# Nanobody variants against a putative restriction endonuclease domain-containing protein from Myxococcota

Target sequence: MRKAAVYAAAGIPEYWIVNLHDDVVEVSRAPQREARAYTETRVARRGERLELVALPGTSAAVDDLLPED

Starting nanobody, numbered sequentially along the chain: QVQLQESGGGLVQAGGSLRLSCAASGSTFSSYIIDWDRQAPGKQRELVATIDTGGSTDYADSVKGRFTISRDNAKNTVYLQMNSLKPEDTAVYYCNADRFLGGMAIIEYWGQGTQVTVSS

Co-folded model of the target and the binder:
């Protein structure tokens, strides 16, 4: 949580956590600088795809971001 | 895809030492900011130590003077040397790596964690 506040305050459009412990990708978007928080959050799992909003036309399958077991 | 592997955890008596390792594969660590975090049972995850791409370090007050973070870019590995361990240091320790994508996005990788248990 502490890094999300720093990045949102800096206006970084997207913040992804590739969580190898829980085997998910946590995505934060729509930063609000004054609130030091992202207003859009979701958890993406294997079988899903994510678009990189800040780089249009770029997407990744969650399966490709997580290691094979 | 990036893989992080923590190792070096275990059971140690108070006053003892451990060295944790975080080895990366699939990408070069030299361009990442690396953190060690820890989470004790029933507590929130807290930052322990950080090392940036230039080798500059920072530590939580609770570990200053006892823990040292370092990196070996040739081995693509970051270490946490933990000395003078206390029972309060008991936690799962996680290695995290932050990758910046041109100032537009940050991808942070969280490792699976390694258990450290310090007995009195």
């Amino acid at each position: 949580m502490r890094k999300a506040a720093v990045y949102a305050a800096a206006g970084i459009p997207e913040y992804w956590i590739v969580n190898l412990h829980d085997d998910v990708v946590e995505v934060s978007r729509a930063p609000q600088r004054e609130a030091r928080a992202y207003t859009e959050t979701r958890v993406a799992r294997r079988g899903e795809r994510l678009e990189l909003v800040a780089l249009p036309g770029t997407s990744a399958a969650v399966d490709d971001l997580l290691p094979e077991d | 895809q990036v893989q992080l592997q923590e190792s070096g955890g275990g059971l140690v008596q108070a006053g003892g030492s451990l060295r944790l390792s975080c080895a990366a594969s699939g990408s070069t660590f030299s361009s990442y900011i690396i953190d060690w975090d820890r989470q004790a049972p029933g507590k929130q995850r807290e930052l322990v130590a950080t090392i940036d791409t230039g080798g500059s370090t920072d530590y939580a007050d609770s570990v200053k003077g006892r823990f040292t973070i370092s990196r070996d870019n040739a081995k693509n590995t970051v270490y946490l040397q933990m000395n003078s361990l206390k029972p309060e240091d008991t936690a799962v320790y996680y290695c995290n790596a932050d990758r910046f994508l041109g100032g537009m996005a940050i991808i942070e990788y969280w490792g699976q964690g390694t258990q450290v248990t310090v007995s009195s």

All structures and binding changes here were computed, not measured.

## Tryptophan in place of Met104, lysine in place of Tyr109

The model suggested that these CDR3 mutations lowered affinity, so the starting design remained the running best. Met104 had made a backbone hydrogen bond with target Glu14 and touched Ala54, while Tyr109 had rested against target Val18. The variant could not be placed reliably, leaving the cause unclear.

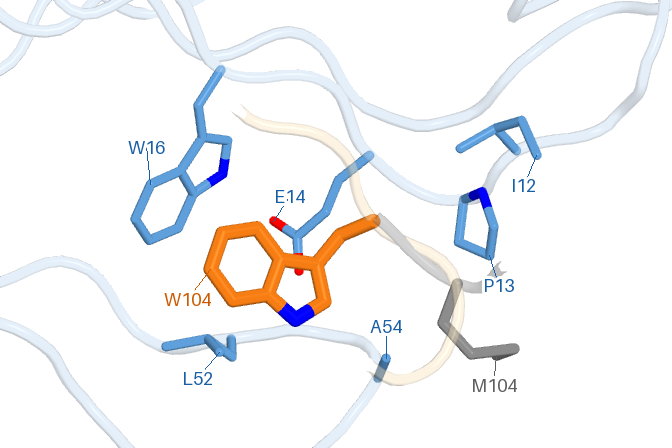
Tryptophan in place of Met104 near target Glu14 and Ala54, with the old side chain gray, the new one orange and target residues blue. The close-ups each come from a single predicted structure, whose polar contacts are dashed; a bond that most other predictions lack is treated as absent in the text.

## Arginine in place of Gly102, glycine in place of Ala105

Tighter binding was computed for this CDR3 pair, which was carried forward. Arg102 reached target Leu55, where glycine had made no lasting contact; position 105 still only grazed the target. Binder Leu101 and Ile107 gained packing on target Trp16 and Val18 respectively, while Met104 lost its Glu14 and Ala54 contacts. The loop may have resettled, but neither mutation was tested alone.

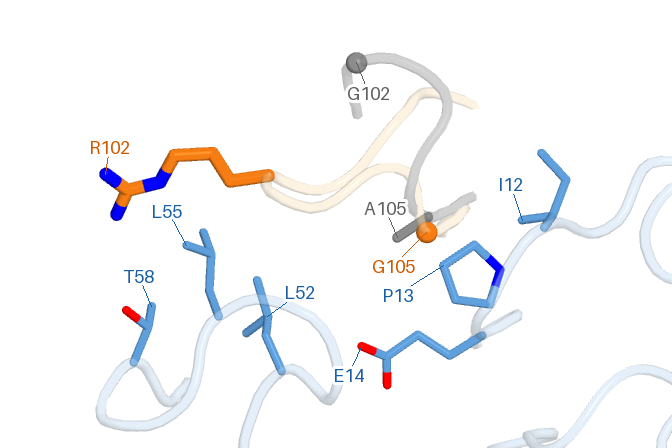
Arginine in place of Gly102 and glycine in place of Ala105, near target Ile12, Glu14 and Leu55.

## Glutamine in place of Asp35, phenylalanine in place of Gly103

This variant was predicted to bind less strongly than the running best and was dropped. In CDR1, Asp35's salt bridge to target Lys3 became a neutral hydrogen bond. Phe103 added packing on target Leu55, but binder Leu101 and Ile107 lost theirs on Trp16. Either loss could have contributed.

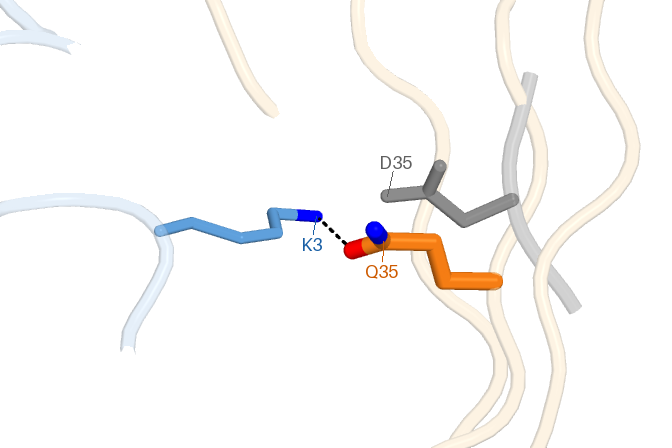
Glutamine in place of Asp35, beside target Lys3.

## Methionine in place of Ile107

With this mutation, the binder was expected to bind far less strongly, and isoleucine stayed. Methionine still touched target Trp16 and Val18, although binder Leu101 lost its Trp16 contact. Isoleucine's branched, strand-favoring shape may have fitted this target strand better than a flexible chain did.

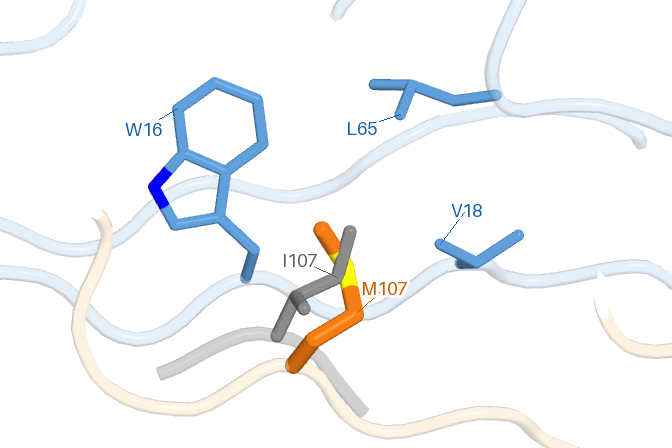
Methionine in place of Ile107, with target Trp16, Val18 and Leu65.

## Valine in place of both Ile106 and Ile107

For the double valine variant, the prediction was much looser binding, and it was rejected. No dependable binding geometry emerged. Ile106 had packed against target Tyr7, Ile12 and Tyr15, and Ile107 against Trp16 and Val18, so shortening both plausibly left the hydrophobic center underfilled.

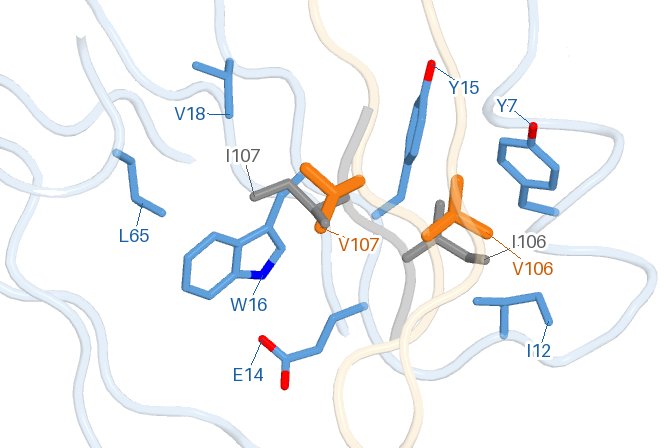
Valine in place of Ile106 and Ile107, with target Tyr7, Ile12, Tyr15, Trp16 and Val18.

## Isoleucine in place of Phe100

Modelled binding by this variant fell far behind the running best, so phenylalanine was kept. The model could not settle on a complex. Phe100 had only brushed target Ile12, too little to explain the loss; its ring may have supported the shape of CDR3.

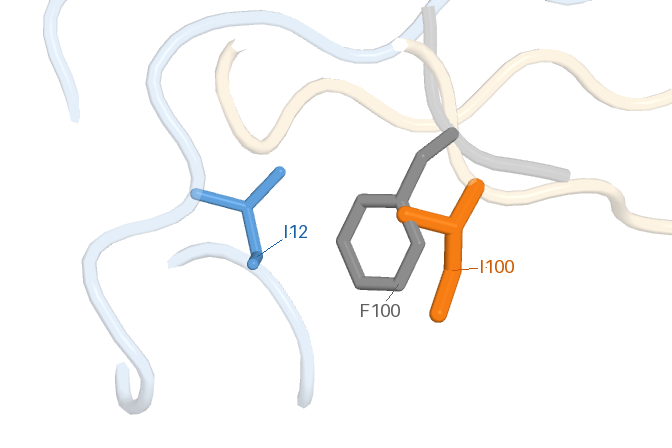
Isoleucine in place of Phe100, near target Ile12.

## Glutamate in place of Asp35, serine in place of Asp98

The model suggested lower affinity for this pair, which was set aside. Glu35 preserved the salt bridge to target Lys3, but Ser98, in CDR3, lost aspartate's salt bridge to Lys3 and hydrogen bond to target Tyr7. That made serine the likelier cause, though it was not isolated.

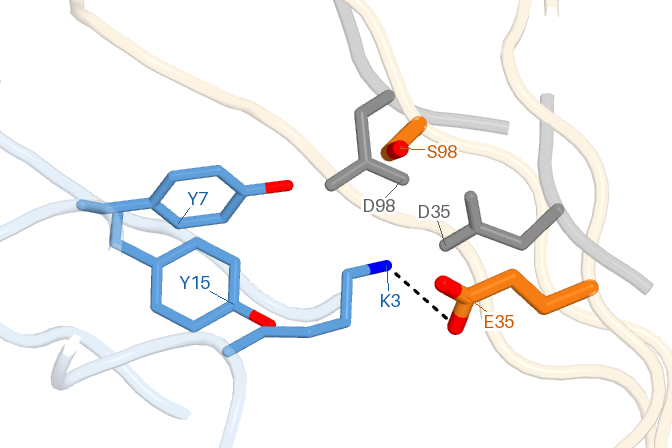
Glutamate in place of Asp35 and serine in place of Asp98, with target Lys3 and Tyr7.

## Methionine in place of Arg102, alanine in place of Met104

Computed binding was essentially unaltered, and the running best stood. Met102 only skimmed target Leu55, where arginine had packed, while Ala104 retained the contact with target Pro13. Neither original side chain appeared essential.

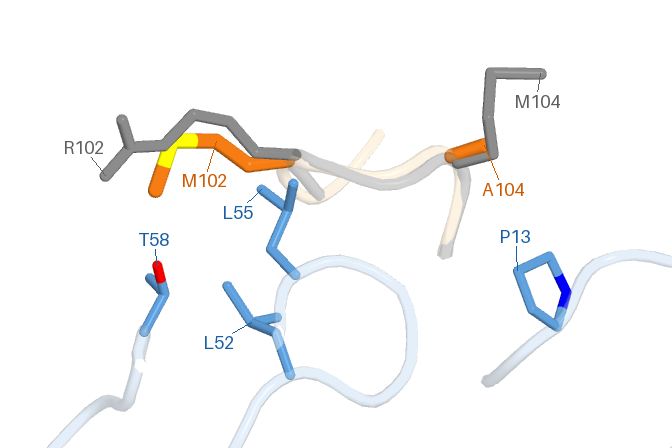
Methionine in place of Arg102 and alanine in place of Met104, with target Pro13 and Leu55.

## Phenylalanine in place of Leu101

This variant was predicted to bind less strongly than the running best and was not kept. The ring maintained leucine's contact with target Trp16 and also reached Leu52. The added packing did not explain the decline; a rigid ring may have been awkward here.

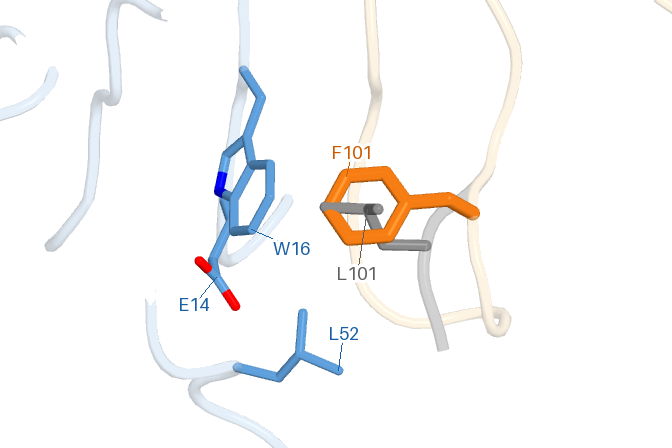
Phenylalanine in place of Leu101, with target Trp16 and Leu52.

## Valine in place of Ile106

Given this mutation alone, the binder was expected to bind less strongly, so isoleucine remained. Valine kept the packing on target Tyr7, Ile12 and Tyr15 and the backbone hydrogen bonds to Glu14 and Trp16, but probably filled the site less completely. The milder loss suggested that Val107 had contributed to the double valine result.

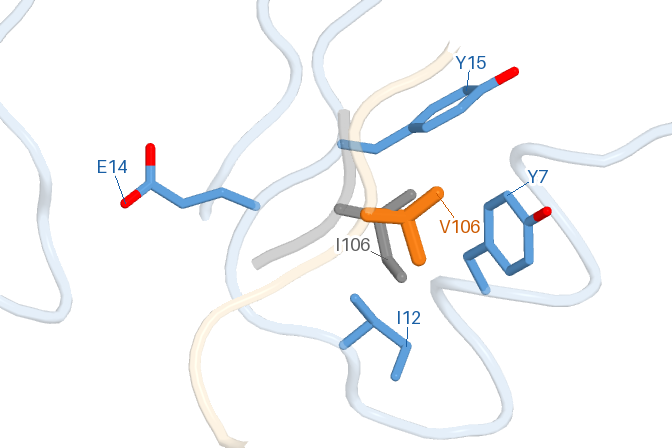
Valine in place of Ile106, among target Tyr7, Ile12 and Tyr15.

## Phenylalanine in place of both Ile107 and Tyr109

Here the prediction was much looser binding, and the pair was discarded. Phe109 still lay against target Val18, whereas Phe107 lost Val18 and kept only Trp16. Binder Leu101 also lost Trp16. Position 107 again seemed sensitive to shape, although removing the tyrosine hydroxyl could also have mattered.

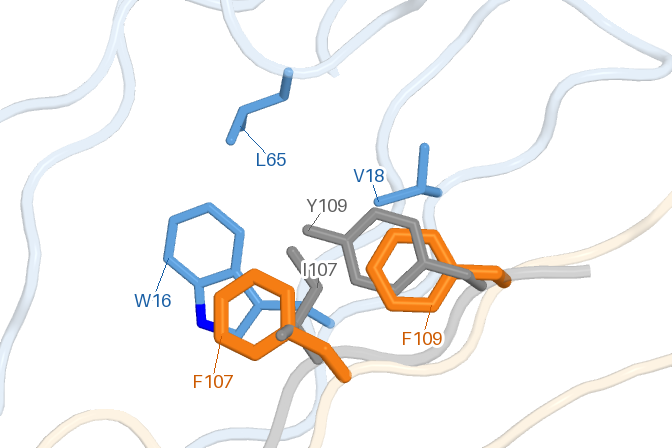
Phenylalanine in place of Ile107 and Tyr109, with target Trp16 and Val18.

## Methionine in place of Leu101

Modelled binding by this variant surpassed that of the running best, which it replaced. Methionine kept the contact with target Trp16 and extended to Glu14, while binder Phe100 now packed against target Ile12. A slender, flexible chain apparently suited this spot better than leucine or phenylalanine.

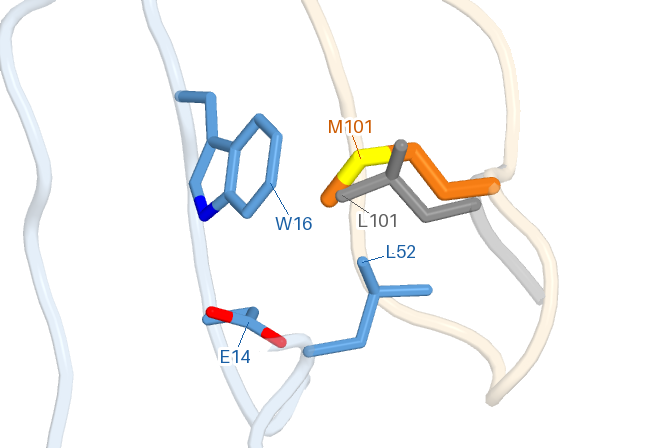
Methionine in place of Leu101, with target Glu14 and Trp16.

## Tyrosine in place of Phe100, phenylalanine in place of Met101

The model suggested a large fall in affinity, and both mutations were dropped. Tyr100 only grazed target Ile12, and Phe101 kept Trp16 but lost Glu14. Phenylalanine had already fared poorly at 101, so tyrosine's share was uncertain.

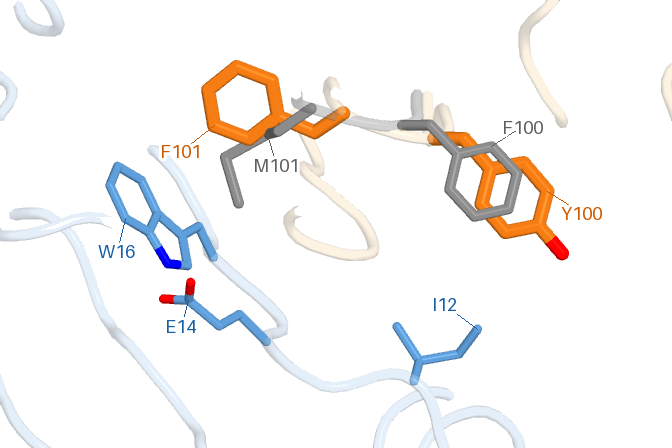
Tyrosine in place of Phe100 and phenylalanine in place of Met101, with target Ile12, Glu14 and Trp16.

## Leucine in place of Asp98, phenylalanine in place of Ile107

Much weaker binding was computed, leaving the running best unchanged. Leucine could form neither the salt bridge to target Lys3 nor the hydrogen bond to Tyr7, and Phe107 again missed target Val18. Binder Phe100 and Met101 also lost their packing. Both mutations may have contributed.

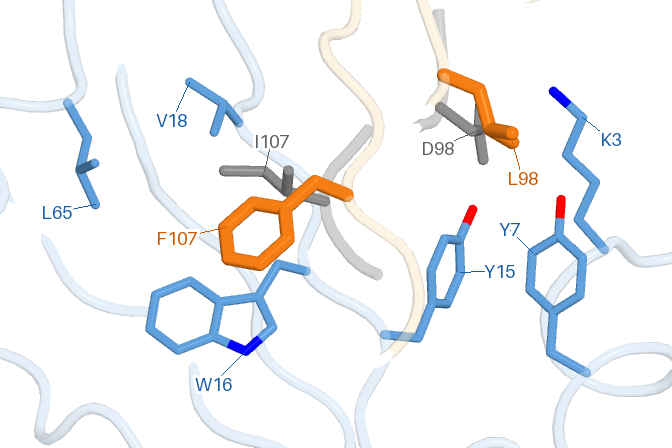
Leucine in place of Asp98 and phenylalanine in place of Ile107, with target Lys3, Tyr7, Trp16 and Val18.

## Aspartate in place of Ser31, arginine in place of Met104

This variant was predicted to bind more strongly and became the running best. Position 31, in CDR1, had no persistent target contact before or after, and Arg104, like methionine, only brushed target Ile12 and Pro13. The contacts did not explain the gain or show which mutation produced it.

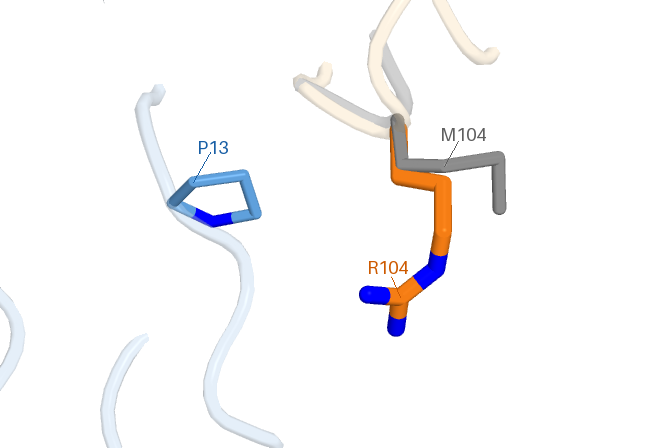
Arginine in place of Met104, near target Pro13.

## Glycine in place of Ile106, arginine in place of Tyr109

With these mutations, the binder was expected to bind far less strongly, and neither was adopted. The model found no trustworthy arrangement. Glycine removed the side chain that had sat among target Tyr7, Ile12 and Tyr15, and arginine replaced the ring on Val18; either could have disrupted the interface.

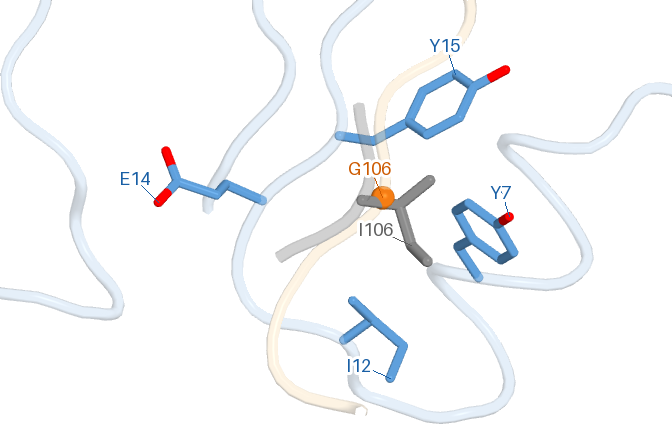
Glycine in place of Ile106, with target Tyr7, Ile12 and Tyr15.

## The overall best design

Final sequence: QVQLQESGGGLVQAGGSLRLSCAASGSTFSDYIIDWDRQAPGKQRELVATIDTGGSTDYADSVKGRFTISRDNAKNTVYLQMNSLKPEDTAVYYCNADRFMRGRGIIEYWGQGTQVTVSS

This design carried Asp31, Met101, Arg102, Arg104 and Gly105. It was predicted to bind far better than the start, with moderate confidence in the interface.

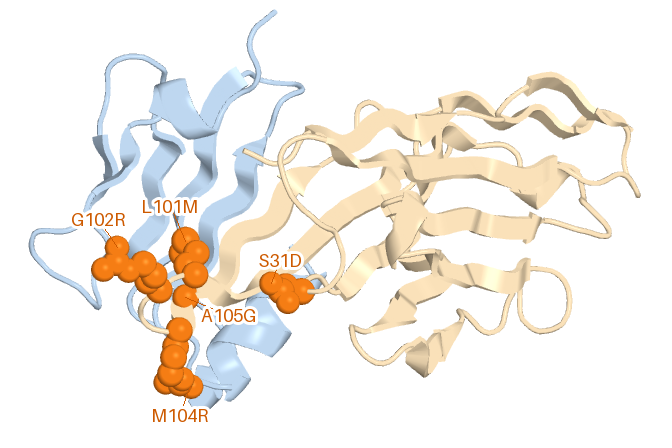
The final complex, with the target pale blue, the binder pale orange and side chains that differ from the start as orange spheres.

## What the predictions favored

The predictions favored a CDR3 paired with the target strand from Glu14 to Val18, through backbone hydrogen bonds from binder Ile106 and Glu108. Isoleucine was preferred at 106, against target Tyr7, Ile12 and Tyr15, and at 107, against Trp16 and Val18. Binder Phe100, flexible Met101 and Tyr109 added packing, as did framework Trp110.

The target's helical Lys3 was met by acidic binder residues at 35, 98 and 108, and its Arg2 by binder Asp37, though 37 and 108 were never varied. Positions 102 and 104 appeared more tolerant.

The predictions argued against shortening Ile106, replacing Ile107 or Phe100, and putting phenylalanine at 101. Less directly, since these mutations came only in pairs, they disfavored removing the charge at 35 or 98 and placing a basic residue at 109.